The starting design was a 74-residue minibinder set against bacterial shikimate kinase.

Target sequence: MKNIVLTGFMGTGKTEVGKELAQIRGLKLIDLDTEIEKSEKMTINEIFKQFGEQKFRDIESEMIEKLSRERNVIISTGGGAVLKQQNMDILKKTGIVICFMATPETILQRTGNSDNRPLLMVDNPLEKIRELLEFRRPFYEKADLMIDTEDKTPRQIAEEIIDQIRNSKL

Starting binder: SDELLRELERLAREYGGMSLEEFARRFFNIVEKNPEKIAVFMFLELLERAFEHPGFTVEGAYEMLKGIYERYRQ

Predicted structure:
């Protein structure tokens, strides 16, 4: 059985769906960033501070290769991890990569939670989010499935994923 | 000639005791004055990466943003 890989922009609900999917299928949920921190015995922040962004990306790619050798697991990644084509290719080799989508409005609402939230201070924040999504869209479209999360519960999305995997023979 | 990087470096030197949220607000002001696609991209990566991880620091955020800029500029 192929692994299930969850990715997508923040505020799309992939963490909550990952937990539901793990529960329904009885599979282990592995968070990429958590595994990096465990392996390096450093936080992501410490890695950036001590070694910089390029070194972090190398560590991230090494962990992705390691996790891609697992079987029957759910792997949750940040949206930035699959922007490197090498990482997407490795994850698709042994898993079904699912990219979560939401509208700019929903992303803004889910990421905003205080009066001083920096995103809310941006002139036309919806347009800025739309621009980022369009920039990232070609990378996300390389996933095996794109799942619309609007107006659905995490359970409904998890069941939709299961149905699409079964019906599309992925 | 890399005005965005110089502004970011100036901000980093000024951050003593600054919260990550305040750092992000100040970086956004730089983006607002110079709304290049790379600057918007960097700001949204800051929001996505740094704010998902409790305990992320301004120093880590600075190194992340610097690295992104350098990777996409050459």
């Amino acid at each position: 059985m192929k692994n299930i890989v969850l990715t997508g922009f923040m505020g799309t609900g992939k963490t909550e769906v990952g937990k539901e999917l793990a529960q329904i299928r009885g599979l282990k949920l592995i968070d990429l960033d958590t595994e990096i921190e465990k392996s390096e015995k450093m936080t992501i922040n410490e890695i950036f501070k001590q070694f910089g962004e390029q070194k972090f990306r190398d560590i991230e790619s090494e962990m992705i290769e390691k996790l891609s050798r697992e079987r029957n697991v759910i792997i949750s990644t940040g949206g930035g991890a699959v922007l490197k084509q090498q990482n997407m290719d490795i994850l698709k080799k042994t898993g079904i990569v699912i990219c979560f989508m939401a509208t700019p409005e929903t992303i803004l609402q889910r990421t905003g939670n205080s009066d001083n939230r920096p995103l809310l201070m941006v002139d036309n924040p919806l347009e800025k989010i739309r621009e980022l999504l369009e920039f990232r869209r070609p990378f996300y479209e390389k996933a095996d499935l794109m799942i619309d999360t609007e107006d659905k519960t995490p359970r409904q999305i998890a069941e939709e994923i299961i149905d699409q995997i079964r019906n599309s023979k992925l | 000639s890399d005005e965005l990087l110089r502004e970011l470096e100036r901000l980093a030197r000024e951050y003593g005791g600054m919260s990550l949220e305040e750092f992000a607000r100040r970086f956004f002001n730089i983006v607002e004055k110079n709304p290049e696609k790379i600057a918007v991209f960097m700001f949204l990566e800051l929001l996505e990466r740094a704010f998902e991880h409790p305990g992320f620091t301004v120093e880590g955020a600075y190194e992340m943003l610097k690295g992104i800029y350098e990777r996409y500029r050459q």

The binder's helix 3 lay at the centre of the interface, with E48 against target M10 and R136, and R49 paired with target D33. Helix 2 covered target P118, M121 and V122, while the loop after helix 3 and helix 4 met target I44, N45, F48 and K49. All structures and binding effects here were computed, not measured, and may be mistaken.

## Mutant 1

E21→Q/E48→H removed two acids. E21 had rested on target N116 and P118, and E48 had touched target F9, hydrogen-bonded to the M10 backbone and paired with R136. Predicted affinity fell. No reliable pose emerged, possibly because R136 lost a charged partner.

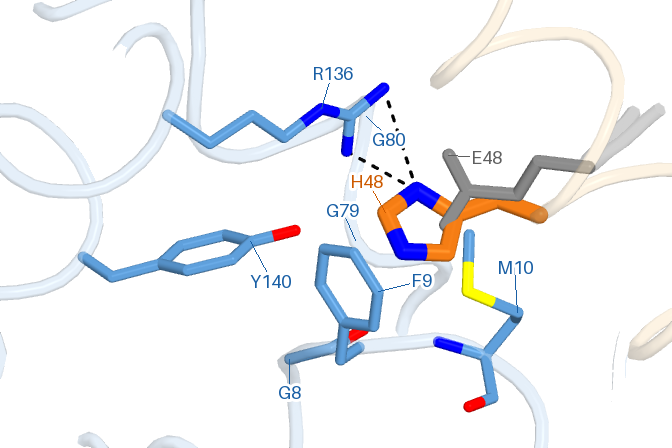
E48→H near target F9, M10 and R136, with the old side chain gray, the new one orange and target residues blue. Each close-up shows one of several predicted models, with close polar atoms joined by dashes; only those that persist from model to model count as bonds in the text.

## Mutant 2

F28→M/G67→R replaced a ring lying on target M121 and V122 and a glycine grazing target E53. The pair was predicted to be very damaging. The binder could not be placed with confidence; lost ring packing or crowding by arginine might be responsible.

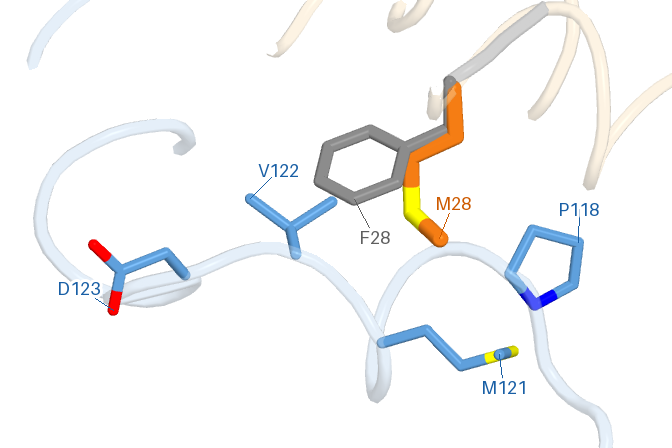
F28→M, overlaid on the earlier pose, beside target M121 and V122.

## Mutant 3

F51→Y/H53→Y changed a phenylalanine with no stable contact and a histidine hydrogen-bonded to target D33. Predicted affinity rose sharply, making this the current lead. Y51 packed on target M10, G11 and T111, while Y53 packed on target E37 and I44, hydrogen-bonding to the former and to the latter's backbone. Tyrosine's ring and hydroxyl probably suited these partly polar surfaces, though the two swaps' shares are unknown.

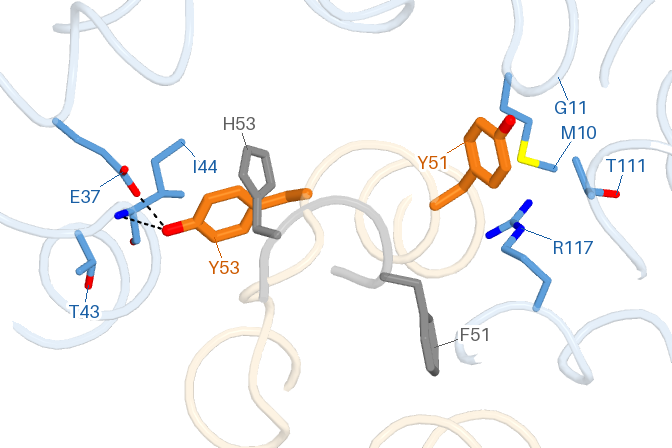
F51→Y/H53→Y with target M10, G11, E37, I44 and T111.

## Mutant 4

In the current lead, F28 lay on target V122 and K128, and E48 met target M10 and R136. F28→Y/E48→H was expected to give a much weaker binder. Its placement was uncertain, and again R136 had lost an acid with nothing added to compensate.

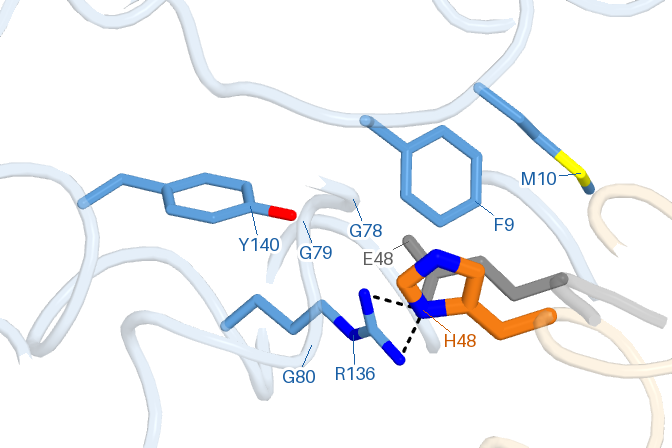
E48→H among target F9, M10 and R136.

## Mutant 5

E21→R/F28→Y altered the residues touching target P118 and target V122 and K128, respectively. Predicted affinity dropped. R21 formed a salt bridge and a backbone hydrogen bond with target D115, while Y28 kept only V122. The new bonds may not have repaid the lost packing.

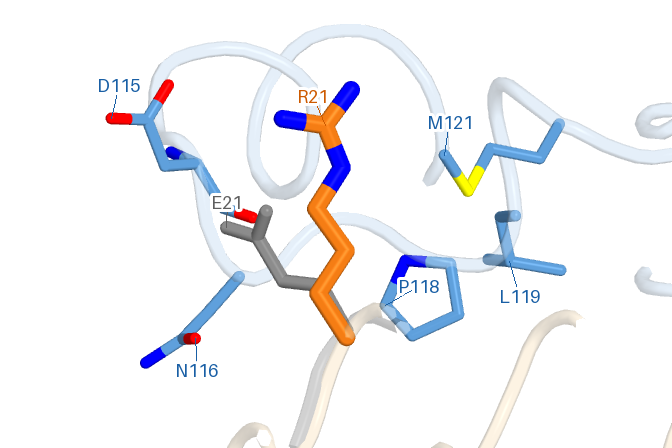
E21→R near target D115 and P118.

## Mutant 6

Y51→L/E63→D exchanged the ring on target M10, G11 and T111 and shortened the acid on target F48 and K49. The predicted damage was severe, with no dependable pose. Leucine may have covered too little surface, though the shorter acid could also have contributed.

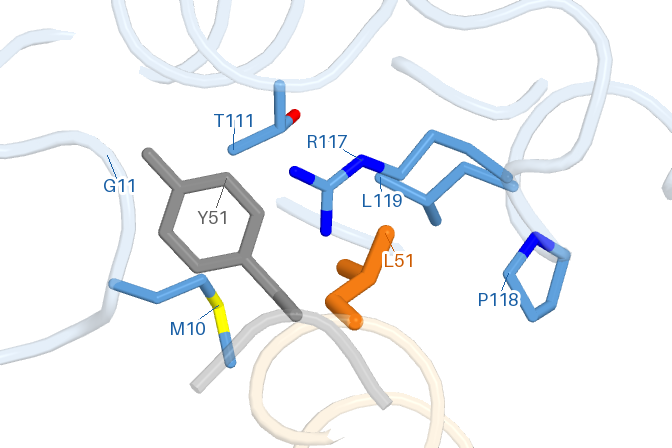
Y51→L beside target M10, G11 and T111.

## Mutant 7

R49→E/A50→E put acids in place of an arginine paired with target D33 and an alanine brushing target L119. Predicted affinity fell steeply. No trustworthy complex was modelled, plausibly because E49 would repel D33 and E50 would bring charge to a nonpolar contact.

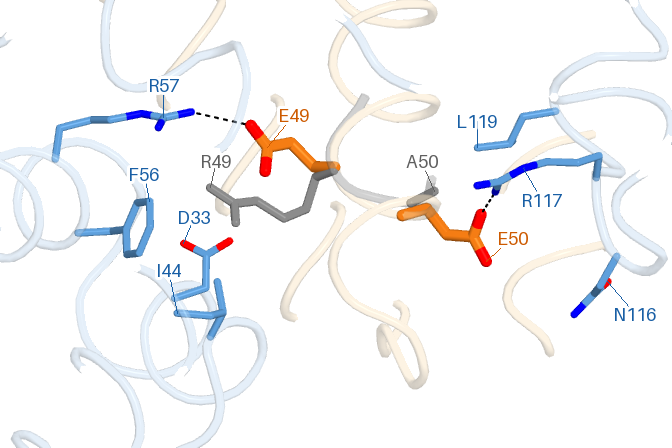
R49→E/A50→E with target D33, R57 and L119.

## Mutant 8

E52→K/Y53→R/E59→F/R71→M changed the tyrosine on target E37 and I44, along with three salt-bridging residues: E52 to target K14, E59 to target K49 and R71 to target E53. A far weaker binder was predicted, without a settled pose. Removing three charge pairs and facing K14 with another lysine offers a likely explanation.

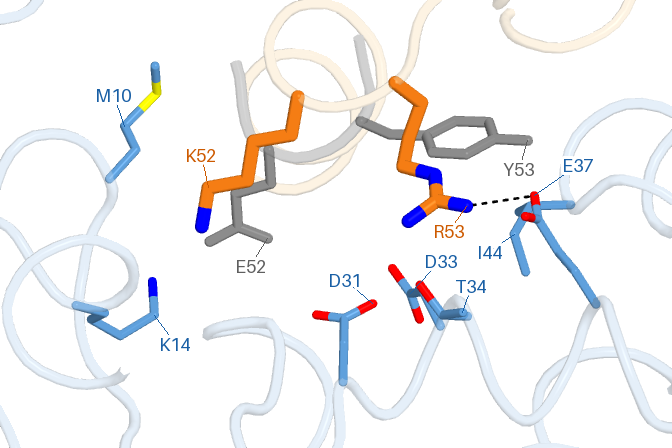
Y53→R/E52→K near target K14, E37 and I44.

## Mutant 9

E52→Y/Y53→L replaced the acid that held target K14 and the G79 backbone, and the ring on target E37 and I44. These swaps were predicted to be highly damaging, and the pose became unreliable. Tyrosine lacks the charge to pair with K14, and leucine cannot hydrogen-bond to E37, so either might have mattered.

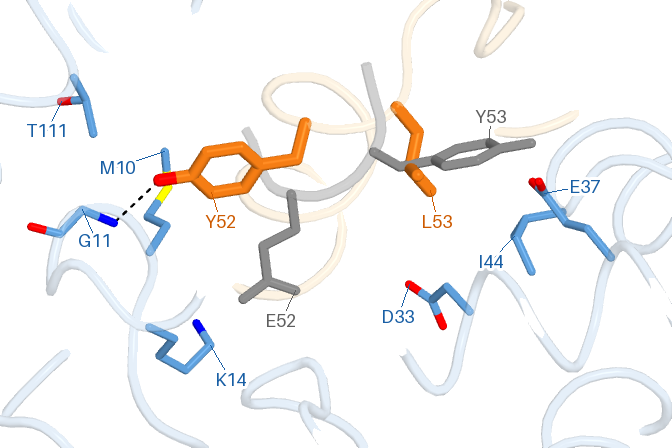
E52→Y/Y53→L with target K14, E37 and I44.

## Mutant 10

F28→S/R49→Y/E52→D/R71→K changed the ring on target V122 and K128 and the partners of target D33, K14 and E53, respectively. Predicted affinity plunged. No convincing pose remained to single out a cause, although even the charge-preserving swaps shortened the side chains' reach.

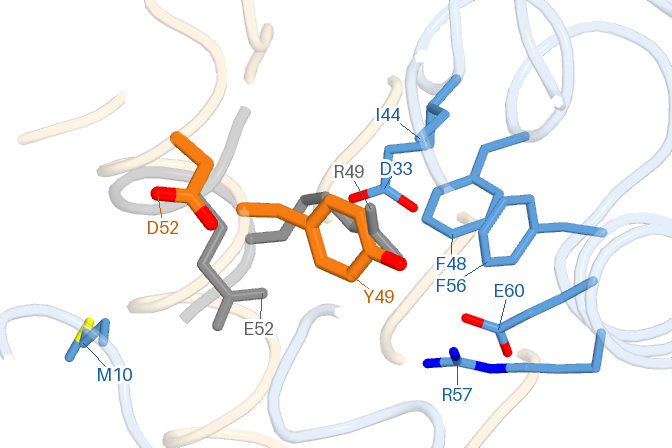
R49→Y/E52→D near target M10, D33 and R57.

## Mutant 11

E21→R/F28→Y/L44→D/E48→H combined previously tried swaps with a new one at L44, which had packed on target L132. E21 had touched target P118, F28 target V122 and K128, and E48 target M10 and R136. The combination was predicted to be advantageous and became the current lead.

D44 now salt-bridged target R136, while H48 packed on target F9 and M10 and hydrogen-bonded to R136 and the M10 backbone. R21 lay on target P118 and M121, and Y28 kept both of the old ring's contacts. Relative to mutant 5, only positions 44 and 48 differed. D44 may have taken over the pairing with R136, freeing position 48 for a ring, which would explain why histidine had fared poorly before.

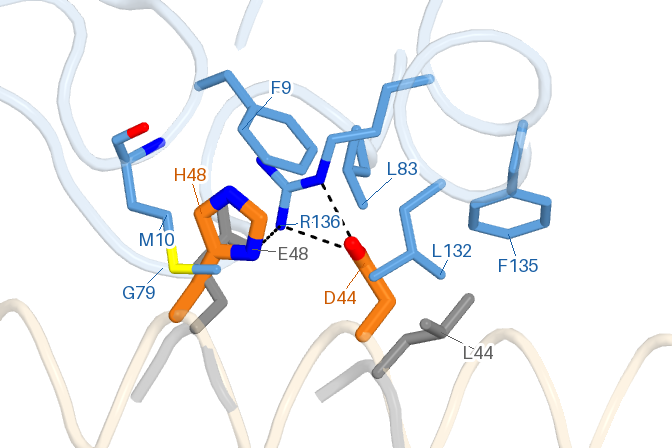
E48→H/L44→D around target F9, M10, L132 and R136.

## Mutant 12

R21→S/D44→E/L47→Q/E63→K altered R21 on target P118 and M121, D44 paired with target R136, L47 on target M10, L119 and L120, and E63 on target F48 and K49. This was expected to be a much weaker binder, and no firm pose was found. A polar group on the hydrophobic patch and a lysine beside K49 were both plausible liabilities.

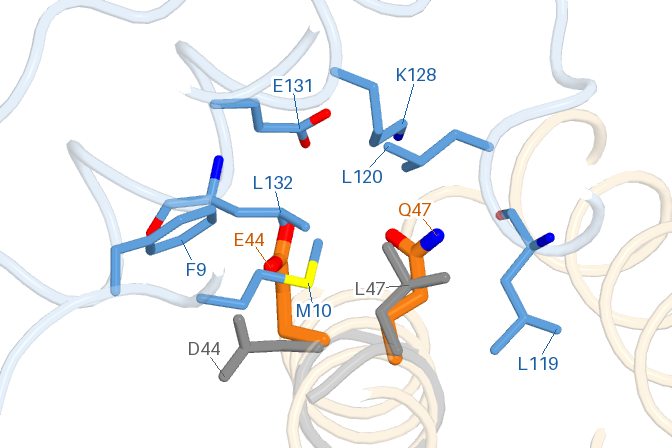
L47→Q/D44→E, overlaid on the earlier pose, near target M10, L119, L120 and L132.

## Mutant 13

E32→D/F41→I/L47→I/F56→R changed an acid paired with target K128 and three packing residues: F41 on target L83 and F135, L47 on target M10, L119 and L120, and F56 on target F48. Predicted affinity fell heavily. D32 lost its partner, I41 kept only F135, and I47 traded L120 for P118. R56 paired with target E37, but Y53 lost that contact and E52 lost target K14. One new salt bridge apparently could not offset these losses.

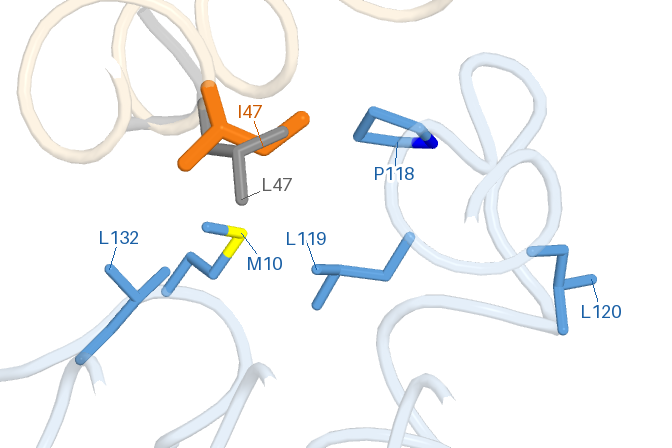
L47→I among target M10, P118, L119 and L120.

## Mutant 14

L46→Y/E63→D enlarged a residue with no lasting target contact and shortened the acid on target F48 and K49. The pair was predicted to be strongly damaging. Yet Y46 reached target P118 and D63 kept both neighbours, so the contacts do not explain the result.

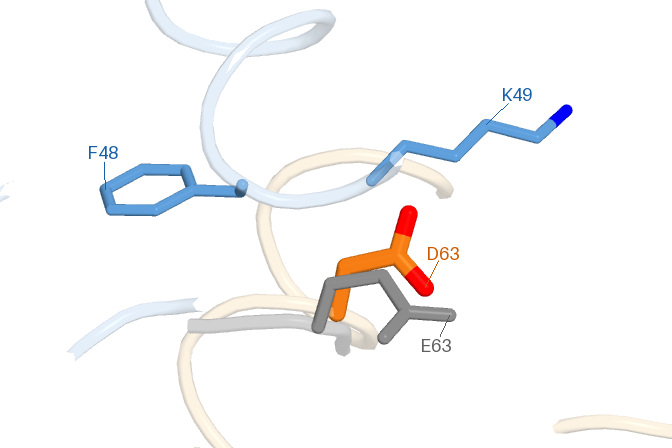
E63→D beside target F48 and K49.

## Mutant 15

A24→I/V40→L enlarged an alanine without a steady contact and a valine that only skimmed target E131 and L132. A stronger binder was predicted, and it became the current lead. I24 packed on target P118 and M121, and L40 on target E131, L132 and F135. Together they probably filled gaps over largely nonpolar surfaces, outweighing the contacts that Y28 lost with target K128 and L47 with target L119.

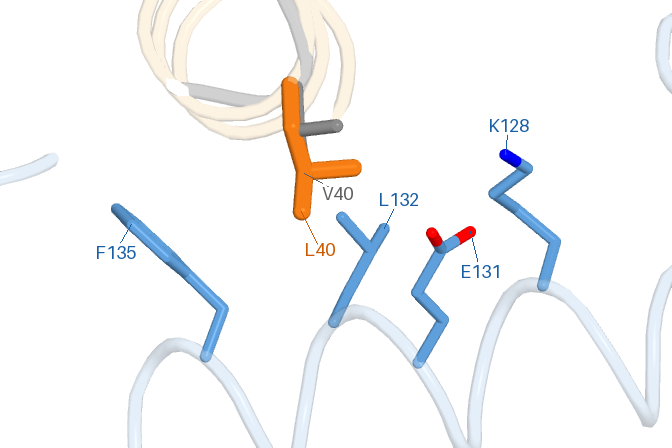
V40→L with target E131, L132 and F135.

## Mutant 16

Y28→R/E52→Y/G55→S/G60→M replaced the ring on target V122 and D123, the acid paired with target K14, and two glycines: G55, backbone-bonded to target N45, and G60, just reaching target N45 and F48. Predicted affinity dropped steeply, leaving no credible pose. The K14 pairing was again removed, and side chains at the glycines may have caused crowding.

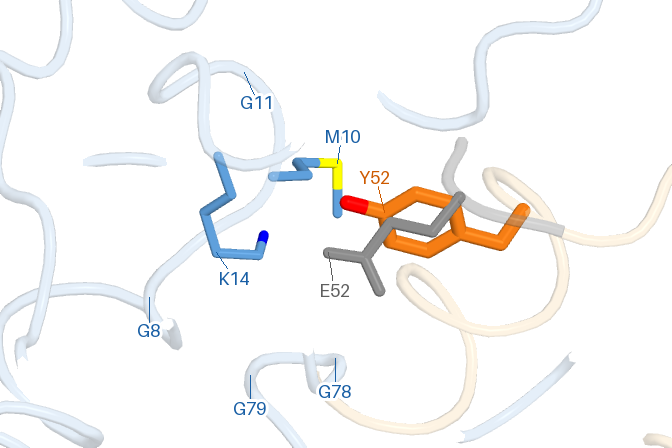
E52→Y near target K14, G78 and G79.

## Mutant 17

Y28→I/H48→E removed the ring on target V122 and D123 and restored the original acid where histidine had met target F9, M10 and R136. The predicted loss of affinity was large. I28 packed on target M121 and V122 but lacked tyrosine's hydrogen bond to the D123 backbone. E48 paired with R136 but left F9 and M10 for target G78, G79 and G80. With D44 present, a second acid may have been worth less than histidine's packing, though position 28 could share the blame.

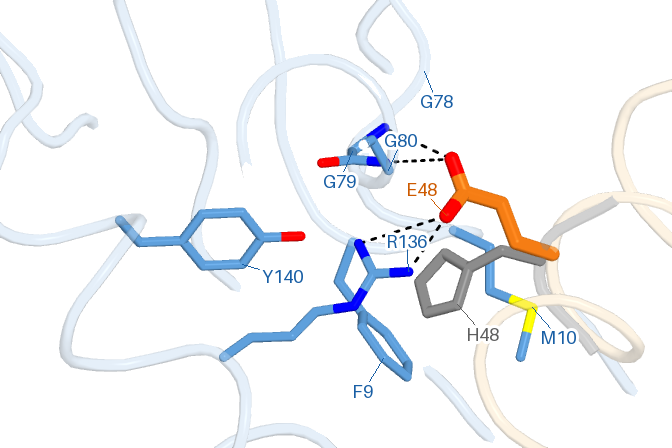
H48→E among target F9, M10, G79, G80 and R136.

## Mutant 18

R21→E/D44→E/E45→I/A50→E changed R21 on target N116 and M121, D44 paired with target R136, E45 paired with target R57, and A50, backbone-bonded to N116. The set was predicted to be severely damaging, and the binder had no well-defined placement. Losing the R57 pairing or lengthening the acid at 44 could have contributed.

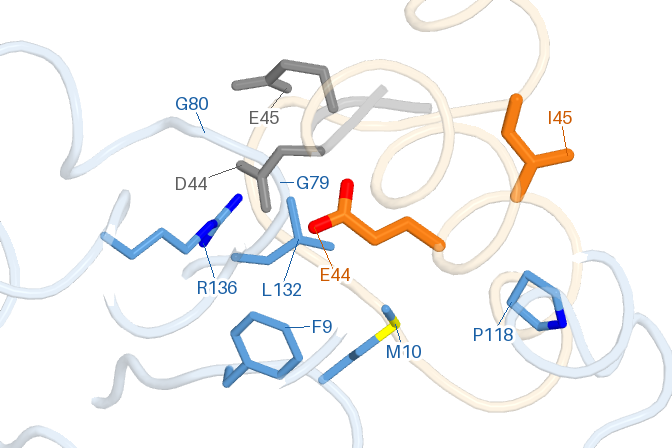
D44→E/E45→I, overlaid on the earlier pose, near target M10, L132 and R136.

## What the predictions favor

The best design was mutant 15, carrying E21→R/A24→I/F28→Y/V40→L/L44→D/E48→H/F51→Y/H53→Y. It had a confidently modelled interface and was expected to be a much stronger binder than the start.

Final binder: SDELLRELERLAREYGGMSLREFIRRFYNIVEKNPEKIALFMFDELLHRAYEYPGFTVEGAYEMLKGIYERYRQ

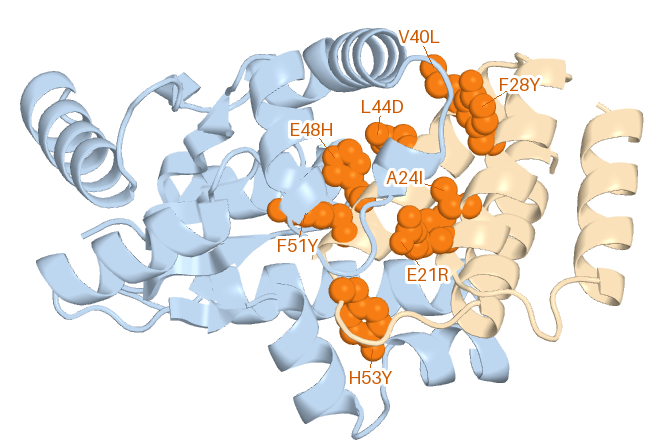
The final complex, with the target pale blue, the binder pale orange and side chains that differ from the start as orange spheres.

Since swaps always came in groups, each position's role is an inference. At the centre, the predictions favor aspartate at binder position 44 together with histidine at 48, serving target R136, F9 and M10. They favor tyrosines at 51, against target M10 and T111, and at 53, against target E37 and I44. Nonpolar side chains at 24, 40 and 47, with an aromatic ring at 28, suit the target surfaces around P118, M121, V122 and L132.

Around that core, the predictions favor keeping binder E52 opposite target K14, R49 opposite D33, E32 opposite K128, E45 opposite R57, E59 and E63 near K49, and R71 opposite E53. They argue against reversing or shortening these charged side chains, putting polar groups at 47 or acids at 50, and removing the acid at 48 without giving target R136 a replacement partner.